Side-chain replacements in a nanobody against a bacterial DNA repair methyltransferase

The surface this nanobody covers on its target, a bacterial methylated-DNA--[protein]-cysteine S-methyltransferase, consists of a helix and neighbouring loops, with charged side chains set among hydrophobic ones. All structures and binding effects described here are model predictions, and experiments might show otherwise.

Target sequence: MVPPASEYKNLTPFQRRVYETVLLIRPGEVRSYKWVAKKAGFPGAHRAVGQALKRNPYIGIVPCHRVIKNDGSLGGFAKGEGAKRKLLKREGVDVK

Starting nanobody: EVQLVESGGGLVEAGGSLRLSCVASGLDILILSMAWFRQVPGQEREFVSHISPDGSSTYYADSVKGRFTISRDNAKNAMYLQMNELKPDDTAVYYCAAGMPPIDTVDIASEYTFWGQGTQVTVSS

Residues are numbered sequentially along each chain, without an antibody numbering scheme. The target's helix presents R16, E20, L23 and L24, and its loops present E7, Y8, Y58 and I61. Every replacement is in the binder. Each candidate is made from, and compared with, the best design so far, called the reference.

Candidate 1. S52L in CDR2 and I103E in CDR3 replace residues that rest against target E7 and target P3, P4 and A5, respectively. In silico, affinity is on par with the reference, and neither replacement is kept. The pose shifts: L52 meets target Y8, and E103 forms a salt bridge with target K9. The new contacts may simply offset those given up.

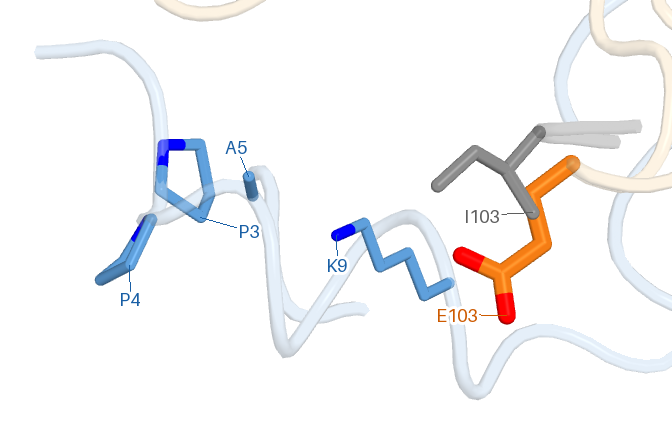
I103E beside target P3, P4, A5 and K9, with the old side chain gray, the new one orange and target residues blue. Each close-up shows one of several predicted models, with close polar atoms joined by dashes; the description keeps to bonds found in a majority of the models.

Candidate 2. I29L changes a CDR1 residue with no lasting target contact, and D54E lengthens a CDR2 acid lying near the like charge of target E7. Engagement is predicted to be enhanced, and both replacements are carried forward. L29 remains out of contact, while E54 touches E7 and makes a backbone hydrogen bond to it. Binder H50 and S52 gain hydrogen bonds to target Y8 and E7, respectively. A better seated CDR2 may outweigh the persisting repulsion, though neither replacement is tested alone.

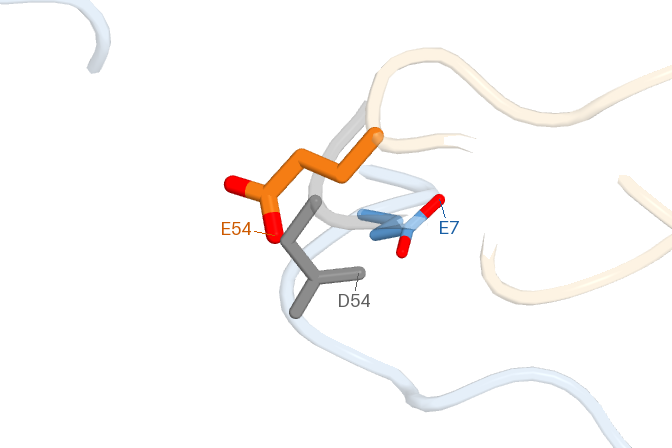
D54E beside target E7.

Candidate 3. L30D replaces a CDR1 leucine lying against target I61, and G55P a CDR2 glycine that only grazes target E7. The pair is predicted to be strongly affinity-reducing and is dropped. No reliable binding arrangement emerges. Aspartate is a poor partner for isoleucine, and proline restricts the backbone, so either could be responsible.

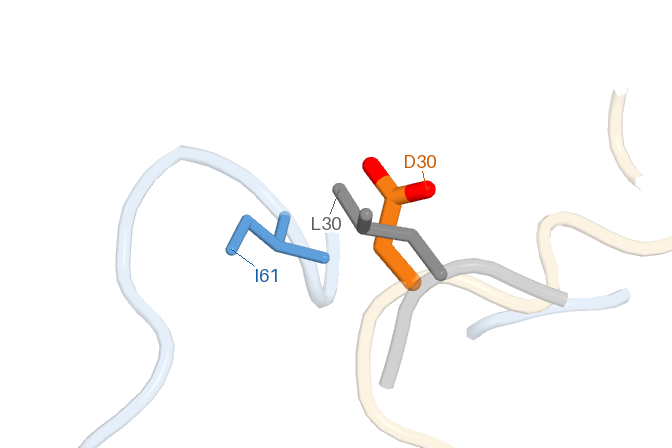
L30D beside target I61.

Candidate 4. P101V replaces a CDR3 proline in marginal contact with target Y8 and R16. The modelled complex seems more tightly bound and becomes the reference. V101 itself only brushes Y8, but the pose shifts. Binder V2 reaches target L24, and binder L30 and I31 reach target V2 and P3, while the H50 and S52 hydrogen bonds disappear. The benefit is probably indirect, perhaps from freeing the loop's backbone.

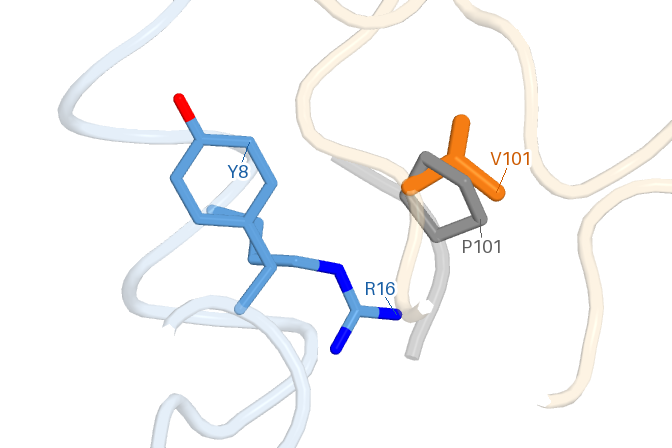
P101V beside target Y8 and R16.

Candidate 5. P53S replaces a CDR2 proline touching target Y8, and P102L a CDR3 proline touching target Y8, K9 and R16. Binding is expected to increase, and both are kept. S53 hydrogen-bonds to target E7, L102 lies against Y8 and R16, and binder S33 makes a backbone hydrogen bond to Y8, although binder E111 loses a salt bridge to R16. Serine offers hydrogen-bond donors that proline lacks, which may help, but the two contributions cannot be separated.

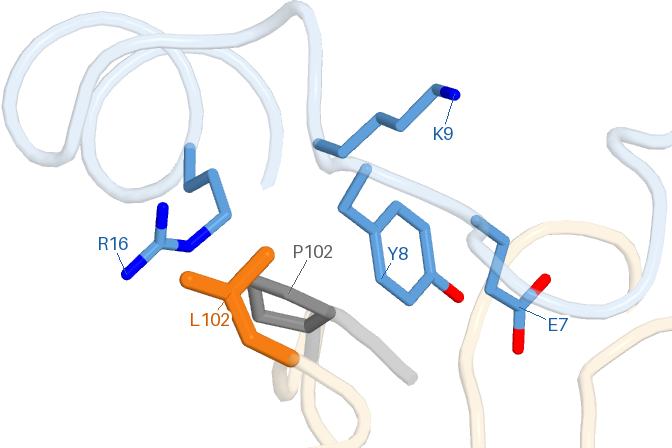
P102L among target E7, Y8, K9 and R16.

Candidate 6. G99R and T113D both lie in CDR3, where G99 skirts target Y8 and E20, and T113 hydrogen-bonds to E20. Computed affinity declines sharply, and the reference stands. The binder cannot be placed with confidence. Aspartate would face another acid, and arginine may not fit in the space a glycine occupies.

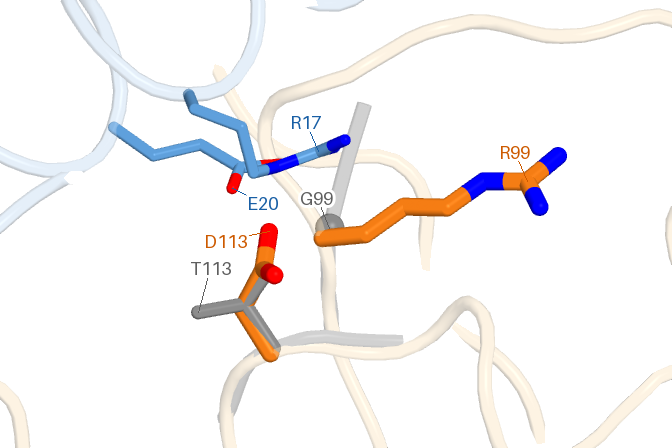
T113D and G99R near target R17 and E20, with the variant laid onto the reference pose.

Candidate 7. L102F puts an aromatic ring in place of the leucine touching target Y8 and R16. Engagement is predicted to be severely impaired, so leucine stays. F102 contacts target E7, Y8 and K9 but leaves R16, while binder T113 gains a hydrogen bond to target R17. This single replacement suggests that the rigid ring cannot sit against Y8 and R16 together as leucine does.

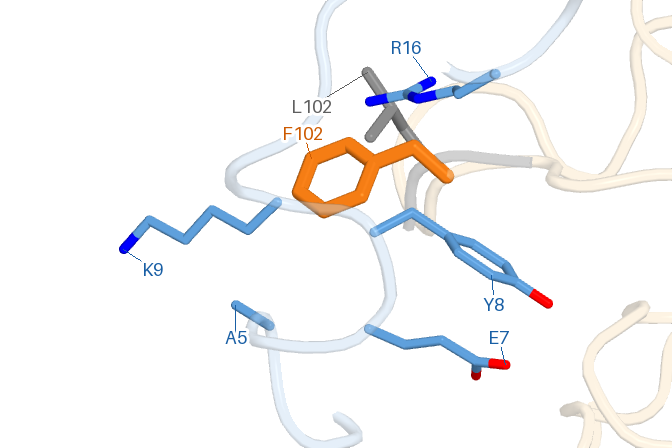
L102F among target A5, E7, Y8, K9 and R16.

Candidate 8. V101F and L102Y enlarge adjacent CDR3 residues, the first scarcely touching target Y8 and the second contacting Y8 and R16. The prediction classes this pair as strongly affinity-reducing, and it is set aside. F101 makes a backbone hydrogen bond to R16, which binder M100 ceases to do. Y102 meets target P13 and R16 but leaves Y8, and binder I31 loses target L23. Aromatic bulk again appears to disturb the fit, though either ring may contribute.

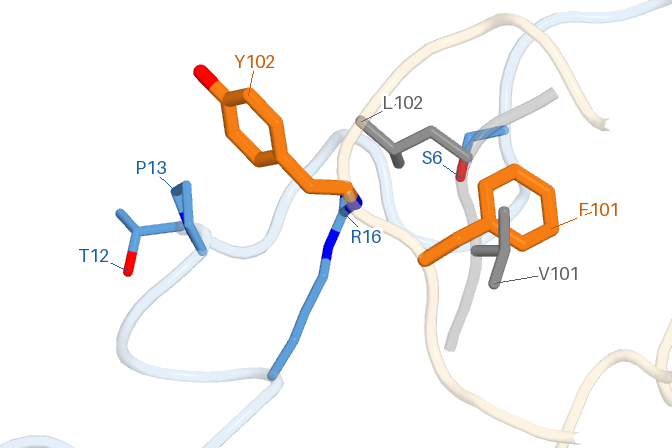
L102Y and V101F near target S6, T12, P13 and R16, with the old binder laid onto the new pose.

Candidate 9. G99R, at the edge of target Y8 and E20, is combined with F114V, which shrinks a CDR3 residue covering target E20 and L24. The complex seems far more loosely bound in the model, and neither change is kept. Its geometry is uncertain. Valine probably covers less of the helix, but G99R, shared with candidate 6, could explain both results.

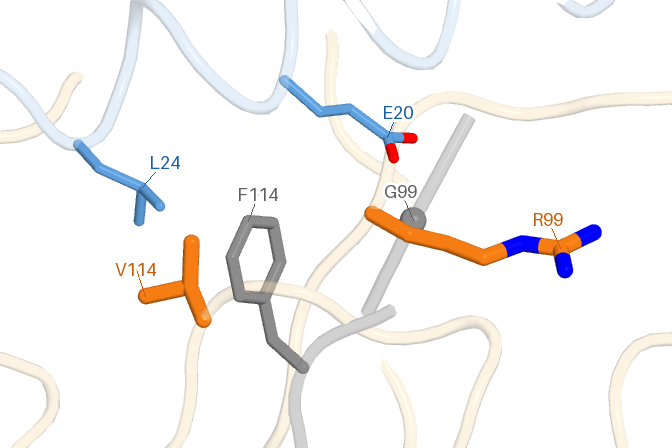
F114V and G99R near target E20 and L24.

Candidate 10. T113S removes a methyl group from the threonine that rests on and hydrogen-bonds to target E20. Binding is expected to stay about level, and the reference retains threonine. Serine keeps the hydrogen bond without the packing contact, suggesting that the methyl group contributes little.

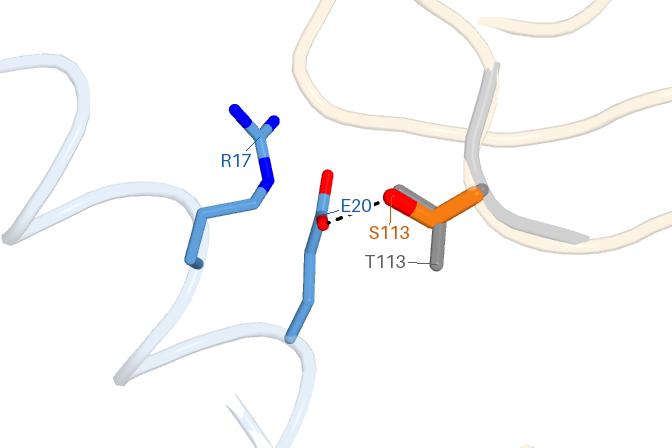
T113S beside target R17 and E20.

Candidate 11. I31H and L32W alter CDR1, where both original residues touch target L23. I31 also contacts target Y58 and I61 and makes a backbone hydrogen bond to target Y8. In silico, affinity falls steeply, and both replacements are discarded. No dependable pose is found. Histidine brings polarity to a hydrophobic patch, and tryptophan may crowd it.

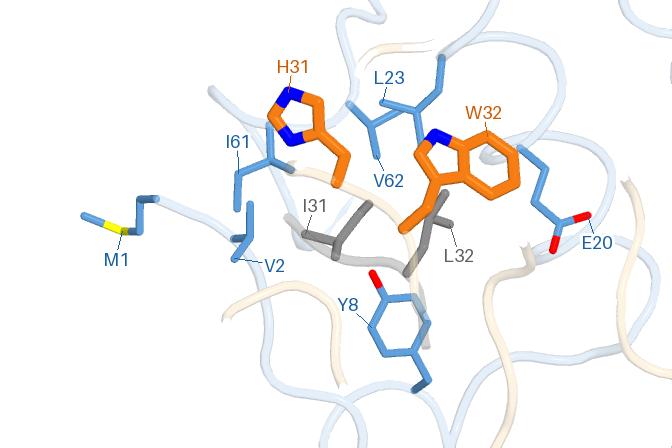
I31H and L32W near target Y8, E20, L23, I61 and V62.

Candidate 12. L30Y and F114H replace the binder's contacts with target I61 and with target E20 and L24, respectively. Engagement will likely be greatly impaired, and the reference is unchanged. The model settles on no convincing complex. Both changes put polar groups against nonpolar side chains, a plausible cost that cannot be assigned to either alone.

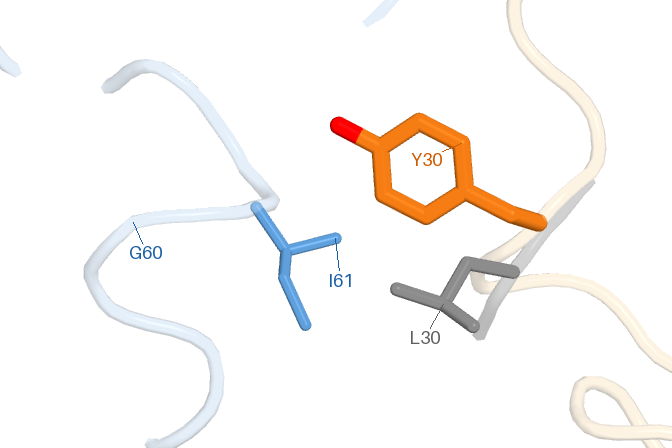
L30Y beside target G60 and I61.

Candidate 13. L32Y replaces a leucine on target L23. M100E replaces the CDR3 methionine that lies among target Y8, R16, Y19, E20 and Y58, with backbone hydrogen bonds to R16 and E20. The pair is computed to reduce affinity greatly and is dropped. The binding arrangement is unresolved. Glutamate would probably bury a charge near E20, though the bulkier tyrosine may also interfere.

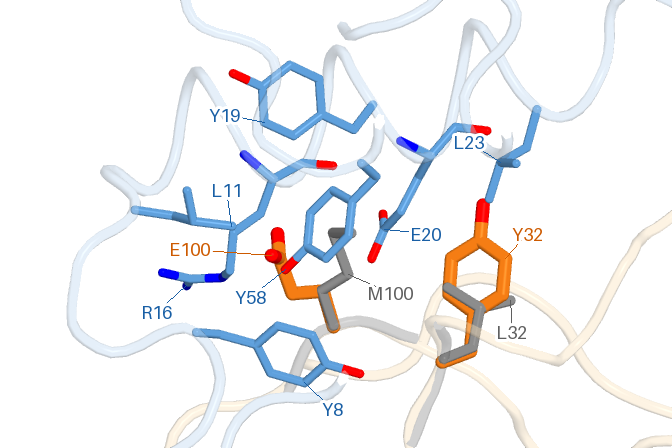
M100E and L32Y near target Y8, R16, Y19, E20, L23 and Y58, with the variant laid onto the reference pose.

Candidate 14. S57A changes a CDR2 serine with no consistent contact, and M100L puts a branched side chain into the methionine's site among target Y8, Y19 and Y58. The predicted complex seems more loosely bound, and neither is kept. A57 touches target P4 and Y8, and the H50 and S52 hydrogen bonds return. L100 keeps most of methionine's contacts but loses Y8, and binder I31 and S33 lose their backbone hydrogen bonds to it. Methionine's flexible reach may matter, although S57A could share responsibility.

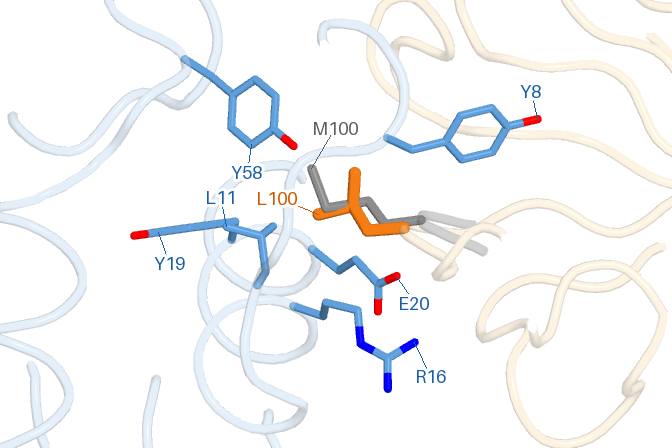
M100L among target Y8, L11, R16, Y19, E20 and Y58.

Candidate 15. I31F enlarges the isoleucine contacting target L23, Y58 and I61, while E54D restores the shorter acid near target E7. Binding is expected to decrease greatly, so the reference stands. F31 keeps I61 and the backbone bond to target Y8 but loses L23 and Y58, and D54 hardly reaches E7. Binder L30 loses I61, and M100 loses Y58. New polar contacts to target R16 and R17 apparently cannot compensate for the disrupted hydrophobic patch.

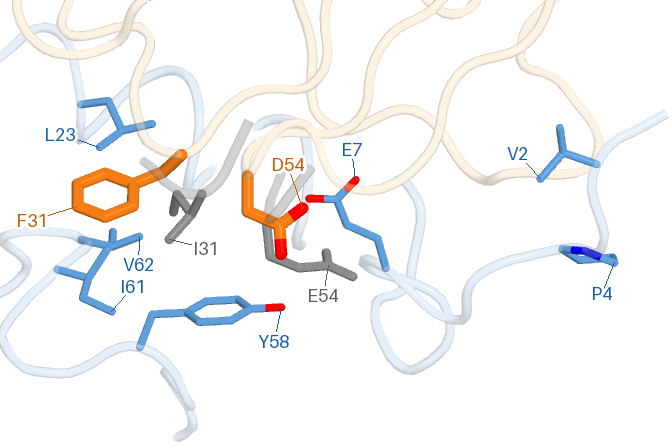
I31F and E54D near target E7, L23, Y58, I61 and V62.

Candidate 16. L27G removes a CDR1 side chain touching target L23, and S33W enlarges the serine that makes a backbone hydrogen bond to target Y8. Computed affinity drops far below the reference, and both are discarded. No trustworthy pose results. Lost hydrophobic contact, crowding near Y8, or both could be the cause.

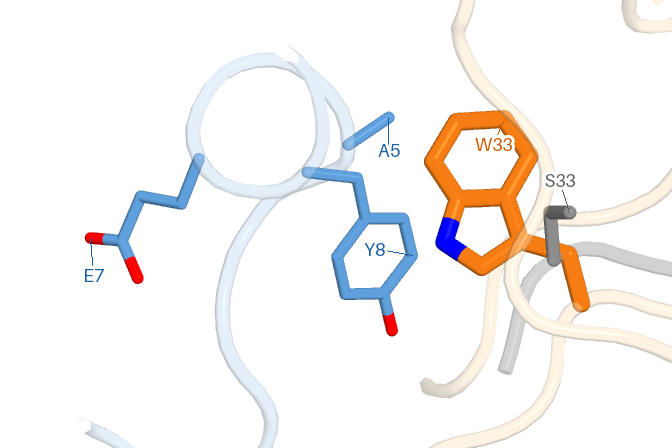
S33W beside target A5, E7 and Y8.

Candidate 17. S33I changes the same serine beside target Y8, this time alone. Engagement is predicted to be badly impaired, and serine stays. I33 preserves the backbone bond and adds contact with target A5 and Y8, but binder S53 loses its hydrogen bonds to target E7. The added bulk may push that target loop away from CDR2.

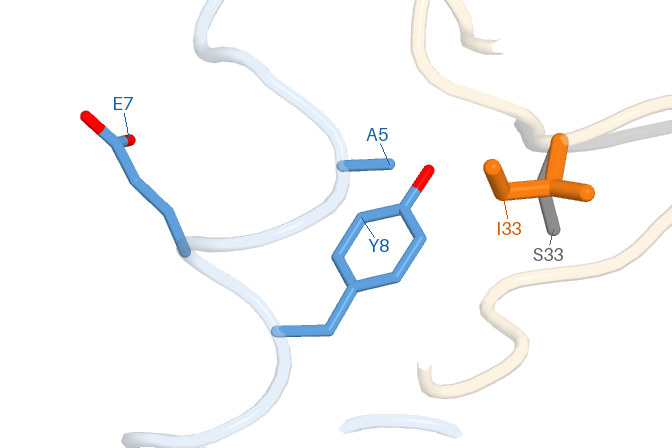
S33I beside target A5, E7 and Y8.

Candidate 18. S33K places a long, positive side chain at this backbone contact with target Y8. It is predicted to be strongly affinity-reducing and is not kept. The binder's placement is uncertain. Since tryptophan and isoleucine also fare poorly here, size is a simpler explanation than charge.

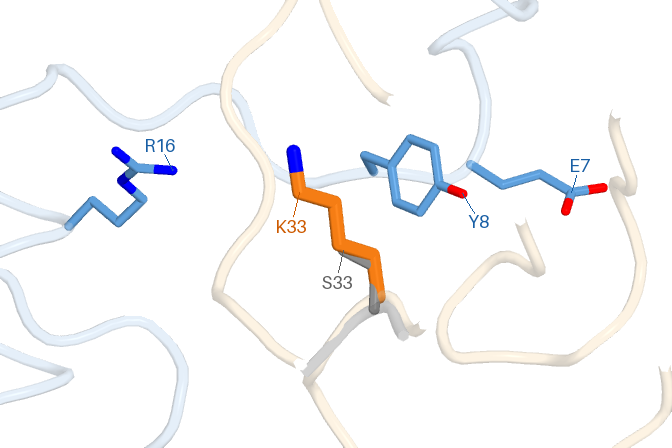
S33K near target E7, Y8 and R16.

The best design is candidate 5, which carries I29L, P53S, D54E, P101V and P102L. Its interface is modelled with confidence, and it is predicted to bind far better than the starting nanobody.

Final nanobody: EVQLVESGGGLVEAGGSLRLSCVASGLDLLILSMAWFRQVPGQEREFVSHISSEGSSTYYADSVKGRFTISRDNAKNAMYLQMNELKPDDTAVYYCAAGMVLIDTVDIASEYTFWGQGTQVTVSS

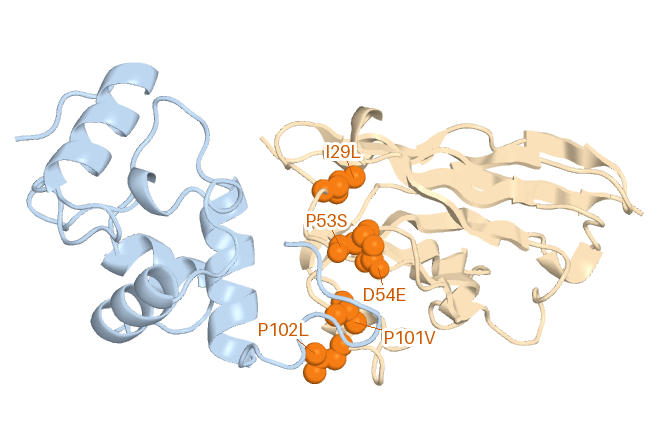
The final complex, with the target pale blue, the binder pale orange and side chains that differ from the start as orange spheres.

Against this target, the predictions favor aliphatic side chains at binder positions 27, 30, 31 and 32, covering the patch formed by target L23, Y58 and I61. They favor methionine at 100, between the target's helix and tyrosines, and phenylalanine at 114 over target E20 and L24. Much of this evidence comes from paired replacements, so the individual preferences are tentative.

Single replacements give firmer guidance: a small serine at 33 beside target Y8, valine over proline at 101, leucine over phenylalanine at 102, and either threonine or serine at 113 to hydrogen-bond with target E20. Serine at 53 and glutamate at 54, facing target E7, each arrive in a favored pair. The predictions weigh against bulk at 33 and 102 and, less certainly, against arginine at 99, acids near target E20, and polar or aromatic groups on the CDR1 hydrophobic patch.